The starting design was a 72-residue minibinder that laid its first and third helices against a Bacillota transcriptional regulator with an XRE-family helix-turn-helix domain.

Target sequence: MSNEVSKILGEVIKKARIKKSLTQQELSEKVNISRNFISDIERGRYTPSTENLILLAKTLEIDLNLLKNDGNTI

Starting design: SPFLRELRRFLLRVLDGELSPAEVERRARRFRRRLERNAREAARRPGGEEEARNYRNFVVLMAYLIRRARAQ

Structure prediction before any mutation:
């Protein structure tokens, strides 16, 4: 049975992806994580590593004001 | 669970831009404390390591939100 916590995290990631109008493939290319792995995360199959969670959060702008840094600045 | 429903609702509101930076920081700090407690309790149970790790991942997300909110 999928962990309830993993399912909530997956739902949040999926909604954030859709809000940015990204397909799973497009997200996978932005974060360099396989599309199948992103699908498993969104379905709540398991929780990403800490490093991947932060990368996903930054890329999807789960924290709304990261836009000023875009991941390219100092 | 009621706690996880609260957490889900909070995160969705953050995504939708419905909360001020001060509100995000305040709520994220409250959630972080509860998540840390839940992680410790899960880690003490036989077979609870995966559950504890999942709670710790949400602790990391809360710390990230706090840091971002304070930068504003």
């Amino acid at each position: 049975m999928s962990n309830e916590v993993s399912k909530i995290l997956g739902e949040v990631i999926k909604k954030a992806r859709i809000k940015k109008s990204l397909t799973q493939q497009e997200l996978s290319e932005k974060v360099n994580i396989s599309r199948n792995f992103i699908s498993d995360i969104e379905r709540g199959r398991y929780t990403p590593s800490t490093e991947n969670l932060i990368l996903l959060a930054k890329t999807l702008e789960i924290d709304l004001n990261l836009l000023k840094n875009d991941g390219n600045t100092i | 669970s009621p706690f996880l429903r609260e957490l889900r609702r909070f995160l969705l509101r953050v995504l939708d831009g419905e909360l001020s930076p001060a509100e995000v920081e305040r709520r994220a700090r409250r959630f972080r404390r509860r998540l840390e407690r839940n992680a410790r309790e899960a880690a003490r149970r036989p077979g609870g390591e995966e559950e504890a790790r999942n709670y710790r991942n949400f602790v990391v997300l809360m710390a990230y939100l706090i840091r971002r909110a304070r930068a504003q």

Binder helix 1 followed the target's surface from Glu4 to Lys15, while helix 3 set Phe58 against target Val5, Ile8 and Leu9 and continued past target Thr50, Ala57 and Asp63. All structures and binding changes were computed rather than measured, reflecting how a structure prediction model judged each variant's interface. Each variant was built on the current lead, the best design up to that point, and compared with it.

## Variant 1: position 12

The mutation p.Leu12Phe replaced a helix 1 leucine that rested against target Lys15. With it present, the binder's hold was predicted to tighten greatly, and the variant became the current lead. The ring reached target Glu11 and Val12 as well as Lys15, probably burying more nonpolar surface. Elsewhere, binder Val60 gained contact with target Leu53, and binder Asn57 lost its hydrogen bond to target Thr50.

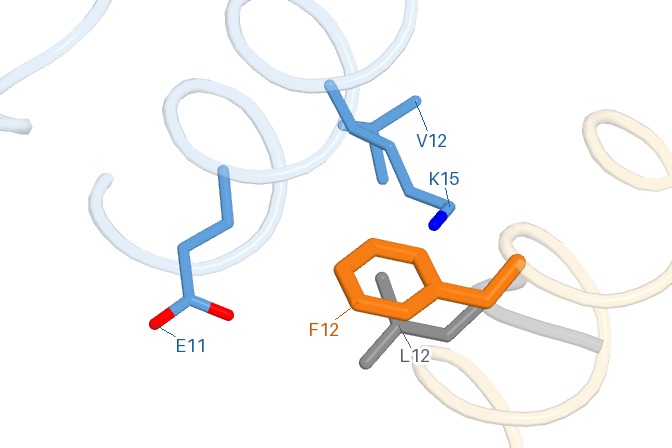
The p.Leu12Phe site, with the old side chain in gray, the new one in orange, and target Glu11, Val12 and Lys15 in blue. Dashes in these pictures mark polar contacts in a single prediction; the text goes by what most predictions agree on, which may be fewer bonds.

## Variant 2: positions 19, 21 and 65

This variant combined p.Leu19Tyr, at a loop position without stable target contact, with p.Pro21His in helix 2 and p.Leu65Thr in helix 3. Binder Pro21 had grazed target Leu66, and binder Leu65 target Ile62 and Asp63. The modelled interface bound worse, and the variant was set aside. No new residue made steady contact, and the binder shifted, losing packing through its Leu15 and Val24. No single mutation could be blamed.

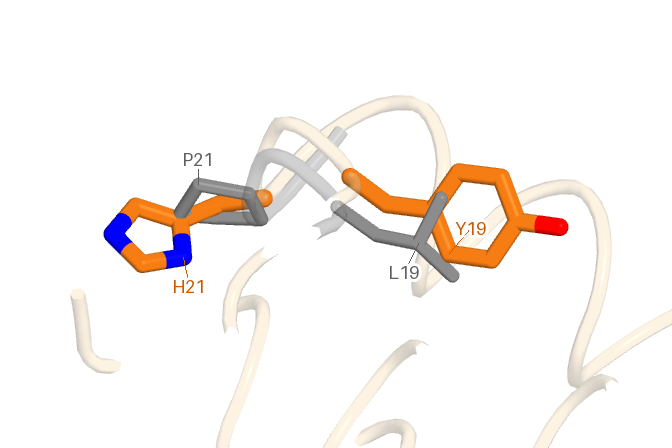
The p.Pro21His and p.Leu19Tyr sites, with the old binder laid onto the new pose.

## Variant 3: positions 12, 14 and 16

Helix 1 received p.Phe12Tyr, p.Val14Ala and p.Asp16Gln. The phenylalanine had covered target Glu11, Val12 and Lys15, the valine had brushed target Ile62 and Asn65, and the aspartate had formed salt bridges with target Lys15 and Lys19. Per the model, the combination probably lowered affinity sharply, and it was discarded. The binder could not be placed reliably, so a buried hydroxyl and lost charge pairing remained only possible causes.

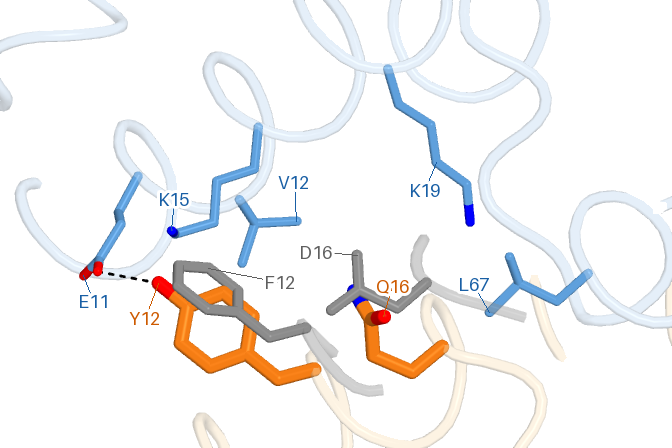
The p.Phe12Tyr and p.Asp16Gln sites with target Glu11, Val12, Lys15 and Lys19.

## Variant 4: positions 33, 54 and 57

Here p.Arg33Ala, outside the interface in helix 2, accompanied p.Asn54Gln and p.Asn57Ala in helix 3. Binder Asn54 had touched target Val5 and hydrogen-bonded to target Ser6 and Thr47; binder Asn57 had touched target Thr47 and Leu53 and bonded to the target's Pro48 backbone. With these mutations, the predicted hold tightened, and all three were carried forward. Binder Gln54 hydrogen-bonded to target Asn3 and lay against target Val5, Ser6 and Thr47, whereas binder Ala57 made only glancing contacts. Glutamine's longer reach may have helped, although its contribution was not isolated.

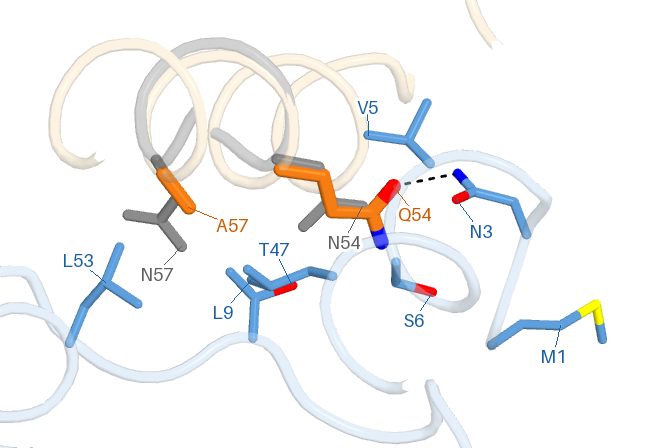
The p.Asn54Gln and p.Asn57Ala sites with target Asn3, Val5, Ser6, Thr47 and Leu53.

## Variant 5: position 19

The mutation p.Leu19Glu put a charge on a loop residue that now skimmed target Leu66. The modelled interface bound much as before, so the current lead stood. Glutamate made the same marginal contact and could presumably stay solvated.

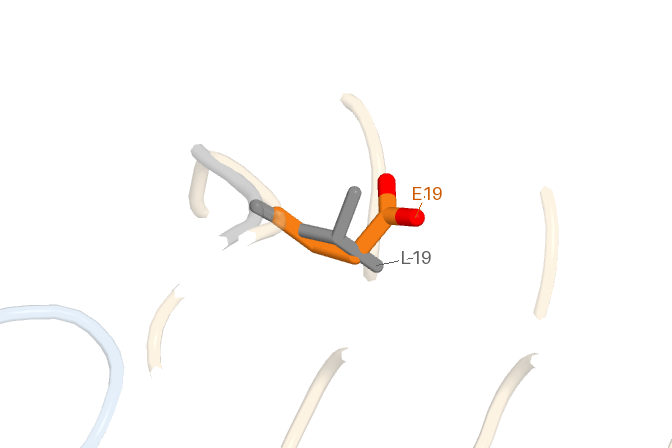
The p.Leu19Glu site.

## Variant 6: position 15

In helix 1, p.Leu15Ile altered a residue nestled among target Val12, Lys15, Ala16 and Ile62, its backbone hydrogen-bonded to target Asn65. According to the model, this probably boosted affinity, and it joined the current lead. Isoleucine kept those contacts and added target Lys19, though binder Leu4 lost target Ile8. The β-branched shape apparently suited this site better.

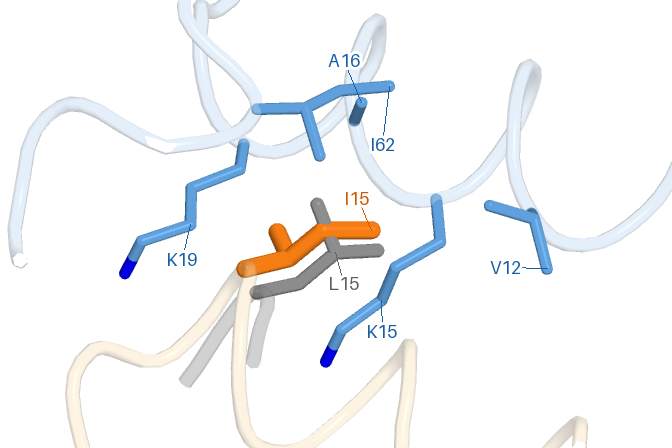
The p.Leu15Ile site with target Val12, Lys15, Ala16, Lys19 and Ile62.

## Variant 7: positions 4, 11 and 61

The mutations p.Leu4Ile and p.Leu11Tyr in helix 1 accompanied p.Leu61Lys in helix 3. The first leucine had contacted target Glu4 and Val5, the second target Val12, and the third, faintly, target Leu53 and Ala57. With all three replaced, the predicted hold loosened greatly, and none was kept. The pose shifted: binder Tyr11 and Lys61 reached target Leu66, but binder Ile4 lost target Val5, and binder Ile15 lost target Lys15, Ala16 and Lys19. Added bulk and charge may have displaced the binder, with the new contacts failing to compensate.

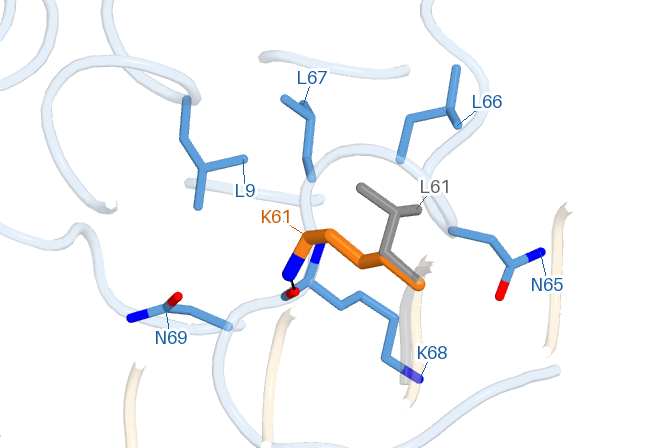
The p.Leu61Lys site with target Leu9, Leu66, Leu67 and Lys68, the old binder laid onto the new pose.

## Variant 8: position 51

The helix 3 mutation p.Glu51His changed a residue just within reach of target Val5. The computed interface bound about equally well, and the mutation was not adopted. Histidine also only grazed that valine, suggesting a peripheral position.

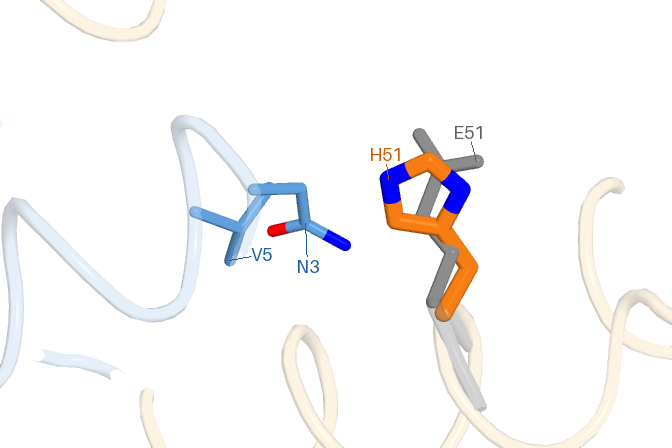
The p.Glu51His site with target Asn3 and Val5.

## Variant 9: position 54

The mutation p.Gln54Met replaced the glutamine that bonded to target Asn3 and lay against target Val5, Ser6 and Thr47. The model indicated that this probably lowered affinity, so glutamine stayed. Methionine retained target Val5 and Ser6 but lost Thr47 and the hydrogen bond, suggesting that this polar patch favored an amide over a similarly long nonpolar chain.

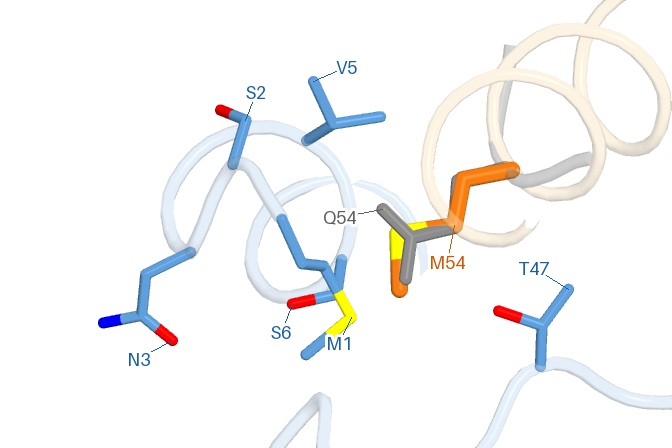
The p.Gln54Met site with target Asn3, Val5, Ser6 and Thr47.

## Variant 10: position 61

In helix 3, p.Leu61Asp replaced the leucine lightly touching target Leu53 and Ala57. With aspartate present, the hold was predicted to loosen severely, and the variant was dropped. No reliable pose emerged. Together with the earlier lysine variant, this suggested that the nonpolar surroundings tolerated charge poorly, although a disturbed binder fold was also possible.

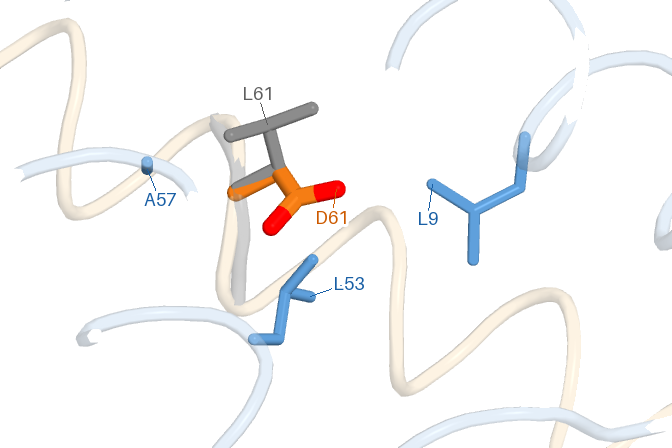
The p.Leu61Asp variant laid onto the earlier pose, with target Leu9, Leu53 and Ala57.

## Variant 11: position 21

In helix 2, p.Pro21Ile removed a proline that by now leaned on target Leu66. The predicted interface bound essentially no differently, and proline was retained. Isoleucine merely brushed target Leu67, implying that the proline's contact contributed little.

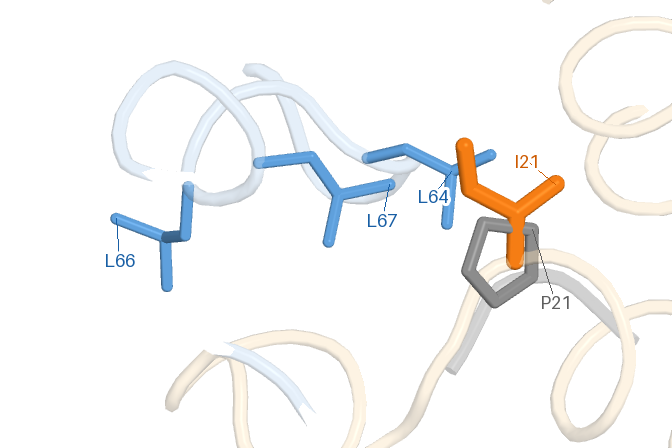
The p.Pro21Ile site with target Leu64, Leu66 and Leu67.

## Variant 12: position 53

The mutation p.Arg53Glu reversed the charge of a helix 3 residue that skirted target Thr47. Per the model, it probably left affinity about the same, and it was not kept. Glutamate made no lasting contact, consistent with a position facing mostly solvent.

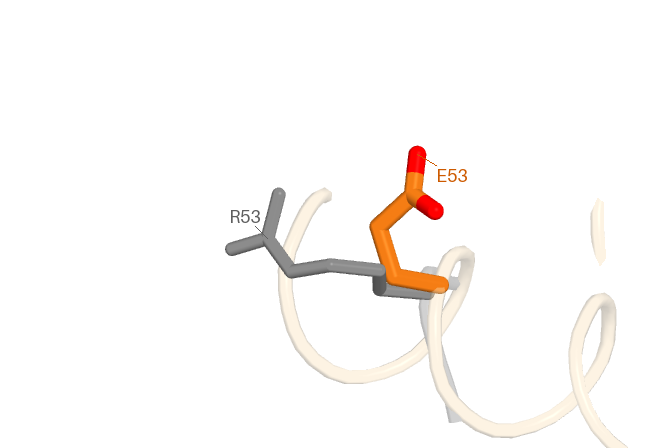
The p.Arg53Glu site.

## Variant 13: position 55

In helix 3, p.Tyr55Leu replaced a ring resting on target Val5. With leucine present, the predicted hold stayed roughly steady, leaving the current lead unchanged. Leucine covered the same valine, so aromaticity seemed unnecessary here.

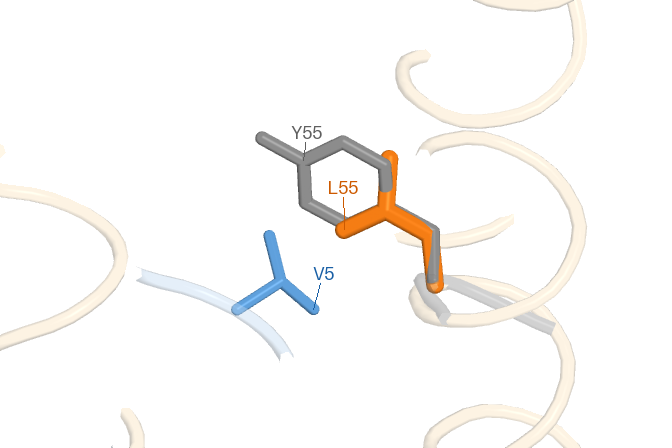
The p.Tyr55Leu site with target Val5.

## Variant 14: positions 58, 64 and 65

Helix 3 received p.Phe58Tyr, p.Tyr64Glu and p.Leu65Ile. The phenylalanine had sat against target Val5, Ile8 and Leu9; the tyrosine had spanned target Ile54, Ala57, Lys58 and Asp63, hydrogen-bonding to the last; the leucine had grazed target Ile62 and Asp63. The modelled interface bound far worse, and the set was rejected.

In a shifted pose, binder Tyr58 kept its packing and bonded to the backbone of target Val5 and Leu9, binder Glu64 retained only target Ala57 and Lys58, and binder Ile65 lacked steady contact. A hydroxyl in a nonpolar site, or an acid near target Asp63, could have been responsible.

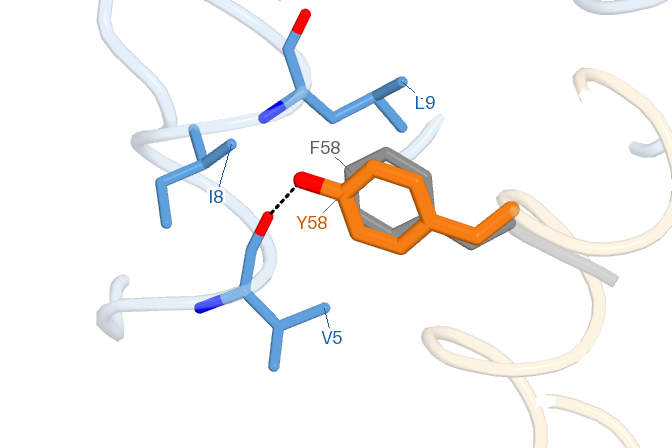
The p.Phe58Tyr site with target Val5, Ile8 and Leu9.

## Variant 15: position 69

Late in helix 3, p.Ala69Met enlarged a residue that scarcely met target Leu66. By the model's estimate, affinity probably changed little, and alanine stayed. Methionine reached target Asp63, a charged partner that likely offered little to a nonpolar chain.

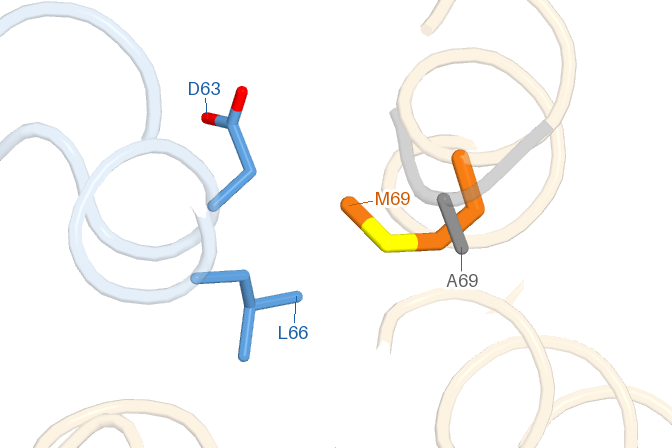
The p.Ala69Met site with target Asp63 and Leu66.

## Variant 16: positions 19, 53 and 64

The mutations p.Leu19Ile and p.Arg53Lys altered residues grazing target Leu66 and Thr47, respectively, while p.Tyr64Phe removed the hydroxyl bonded to target Asp63. With all three present, the hold was expected to remain similar, and none was adopted. The light contacts persisted, the ring kept target Ala57, Lys58 and Asp63 but not Ile54, and binder Leu65 settled against target Asp63. The hydroxyl thus appeared dispensable in this combination.

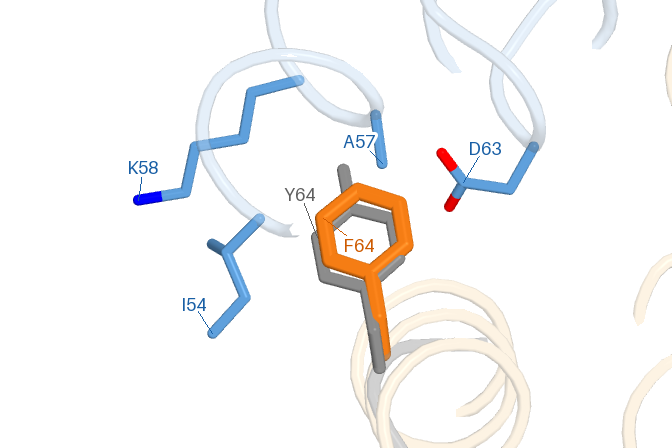
The p.Tyr64Phe site with target Ile54, Ala57, Lys58 and Asp63.

## Variant 17: position 4

In helix 1, p.Leu4Ala shortened a side chain lying against target Glu4 and Val5. The computed interface bound worse, so leucine was kept. Alanine reached only target Glu4, while binder Gln54 lost target Val5 and binder Ile15 lost target Lys19. The leucine's bulk probably helped seat both helices.

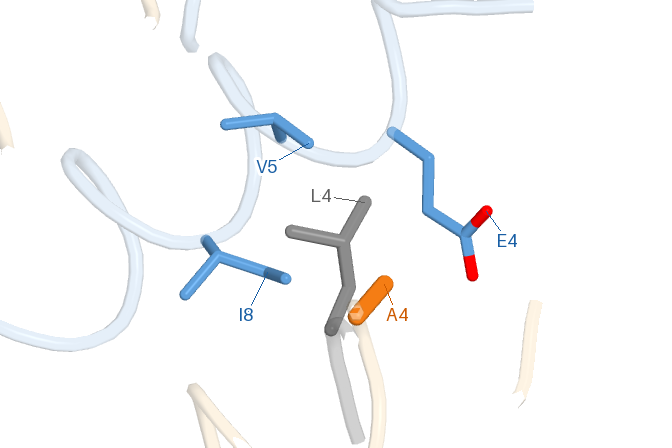
The p.Leu4Ala site with target Glu4, Val5 and Ile8.

## Variant 18: position 8

The helix 1 mutation p.Arg8Ser removed an arginine that lay across target Ile8 and formed a salt bridge with target Glu11. Per the model, this probably lowered affinity, and arginine was retained. Serine still touched the isoleucine, pointing to the lost charge pair as the likely cause.

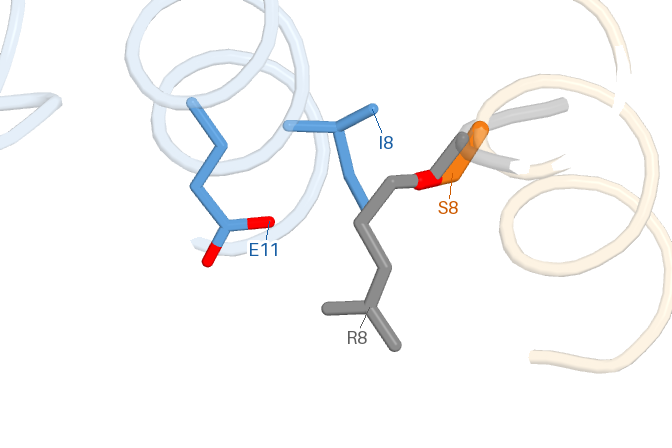
The p.Arg8Ser site with target Ile8 and Glu11.

## The resulting design

The best design overall carried p.Leu12Phe, p.Leu15Ile, p.Arg33Ala, p.Asn54Gln and p.Asn57Ala. It had a confidently modelled interface and was predicted to bind far better than the starting design.

Final sequence: SPFLRELRRFLFRVIDGELSPAEVERRARRFRARLERNAREAARRPGGEEEARQYRAFVVLMAYLIRRARAQ

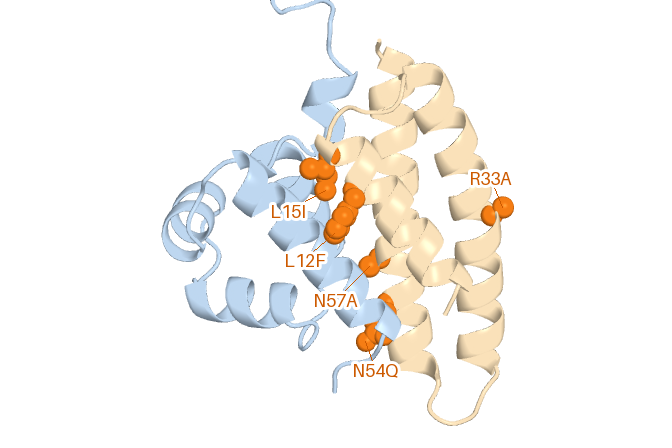
The final complex, with the target in pale blue, the binder in pale orange and side chains differing from the start as orange spheres.

On binder helix 1, the predictions favored a nonpolar face of Leu4, Leu11, Phe12 and Ile15, flanked by Arg8 pairing with target Glu11 and, less certainly, Asp16 pairing with target Lys15 and Lys19. On helix 3, they favored glutamine at 54, reaching target Asn3, and a nonpolar residue at 61. Phenylalanine at 58 and an aromatic ring at 64 were supported, like Leu11, only by combined mutations.

Binder positions 19, 21, 51, 53, 55 and 69 tolerated the single mutations tried without benefit. The predictions argued against small side chains at 4 and 8, methionine at 54 and charge at 61, and more tentatively against tyrosine at 11, 12 or 58, where the binder met the target's nonpolar side chains.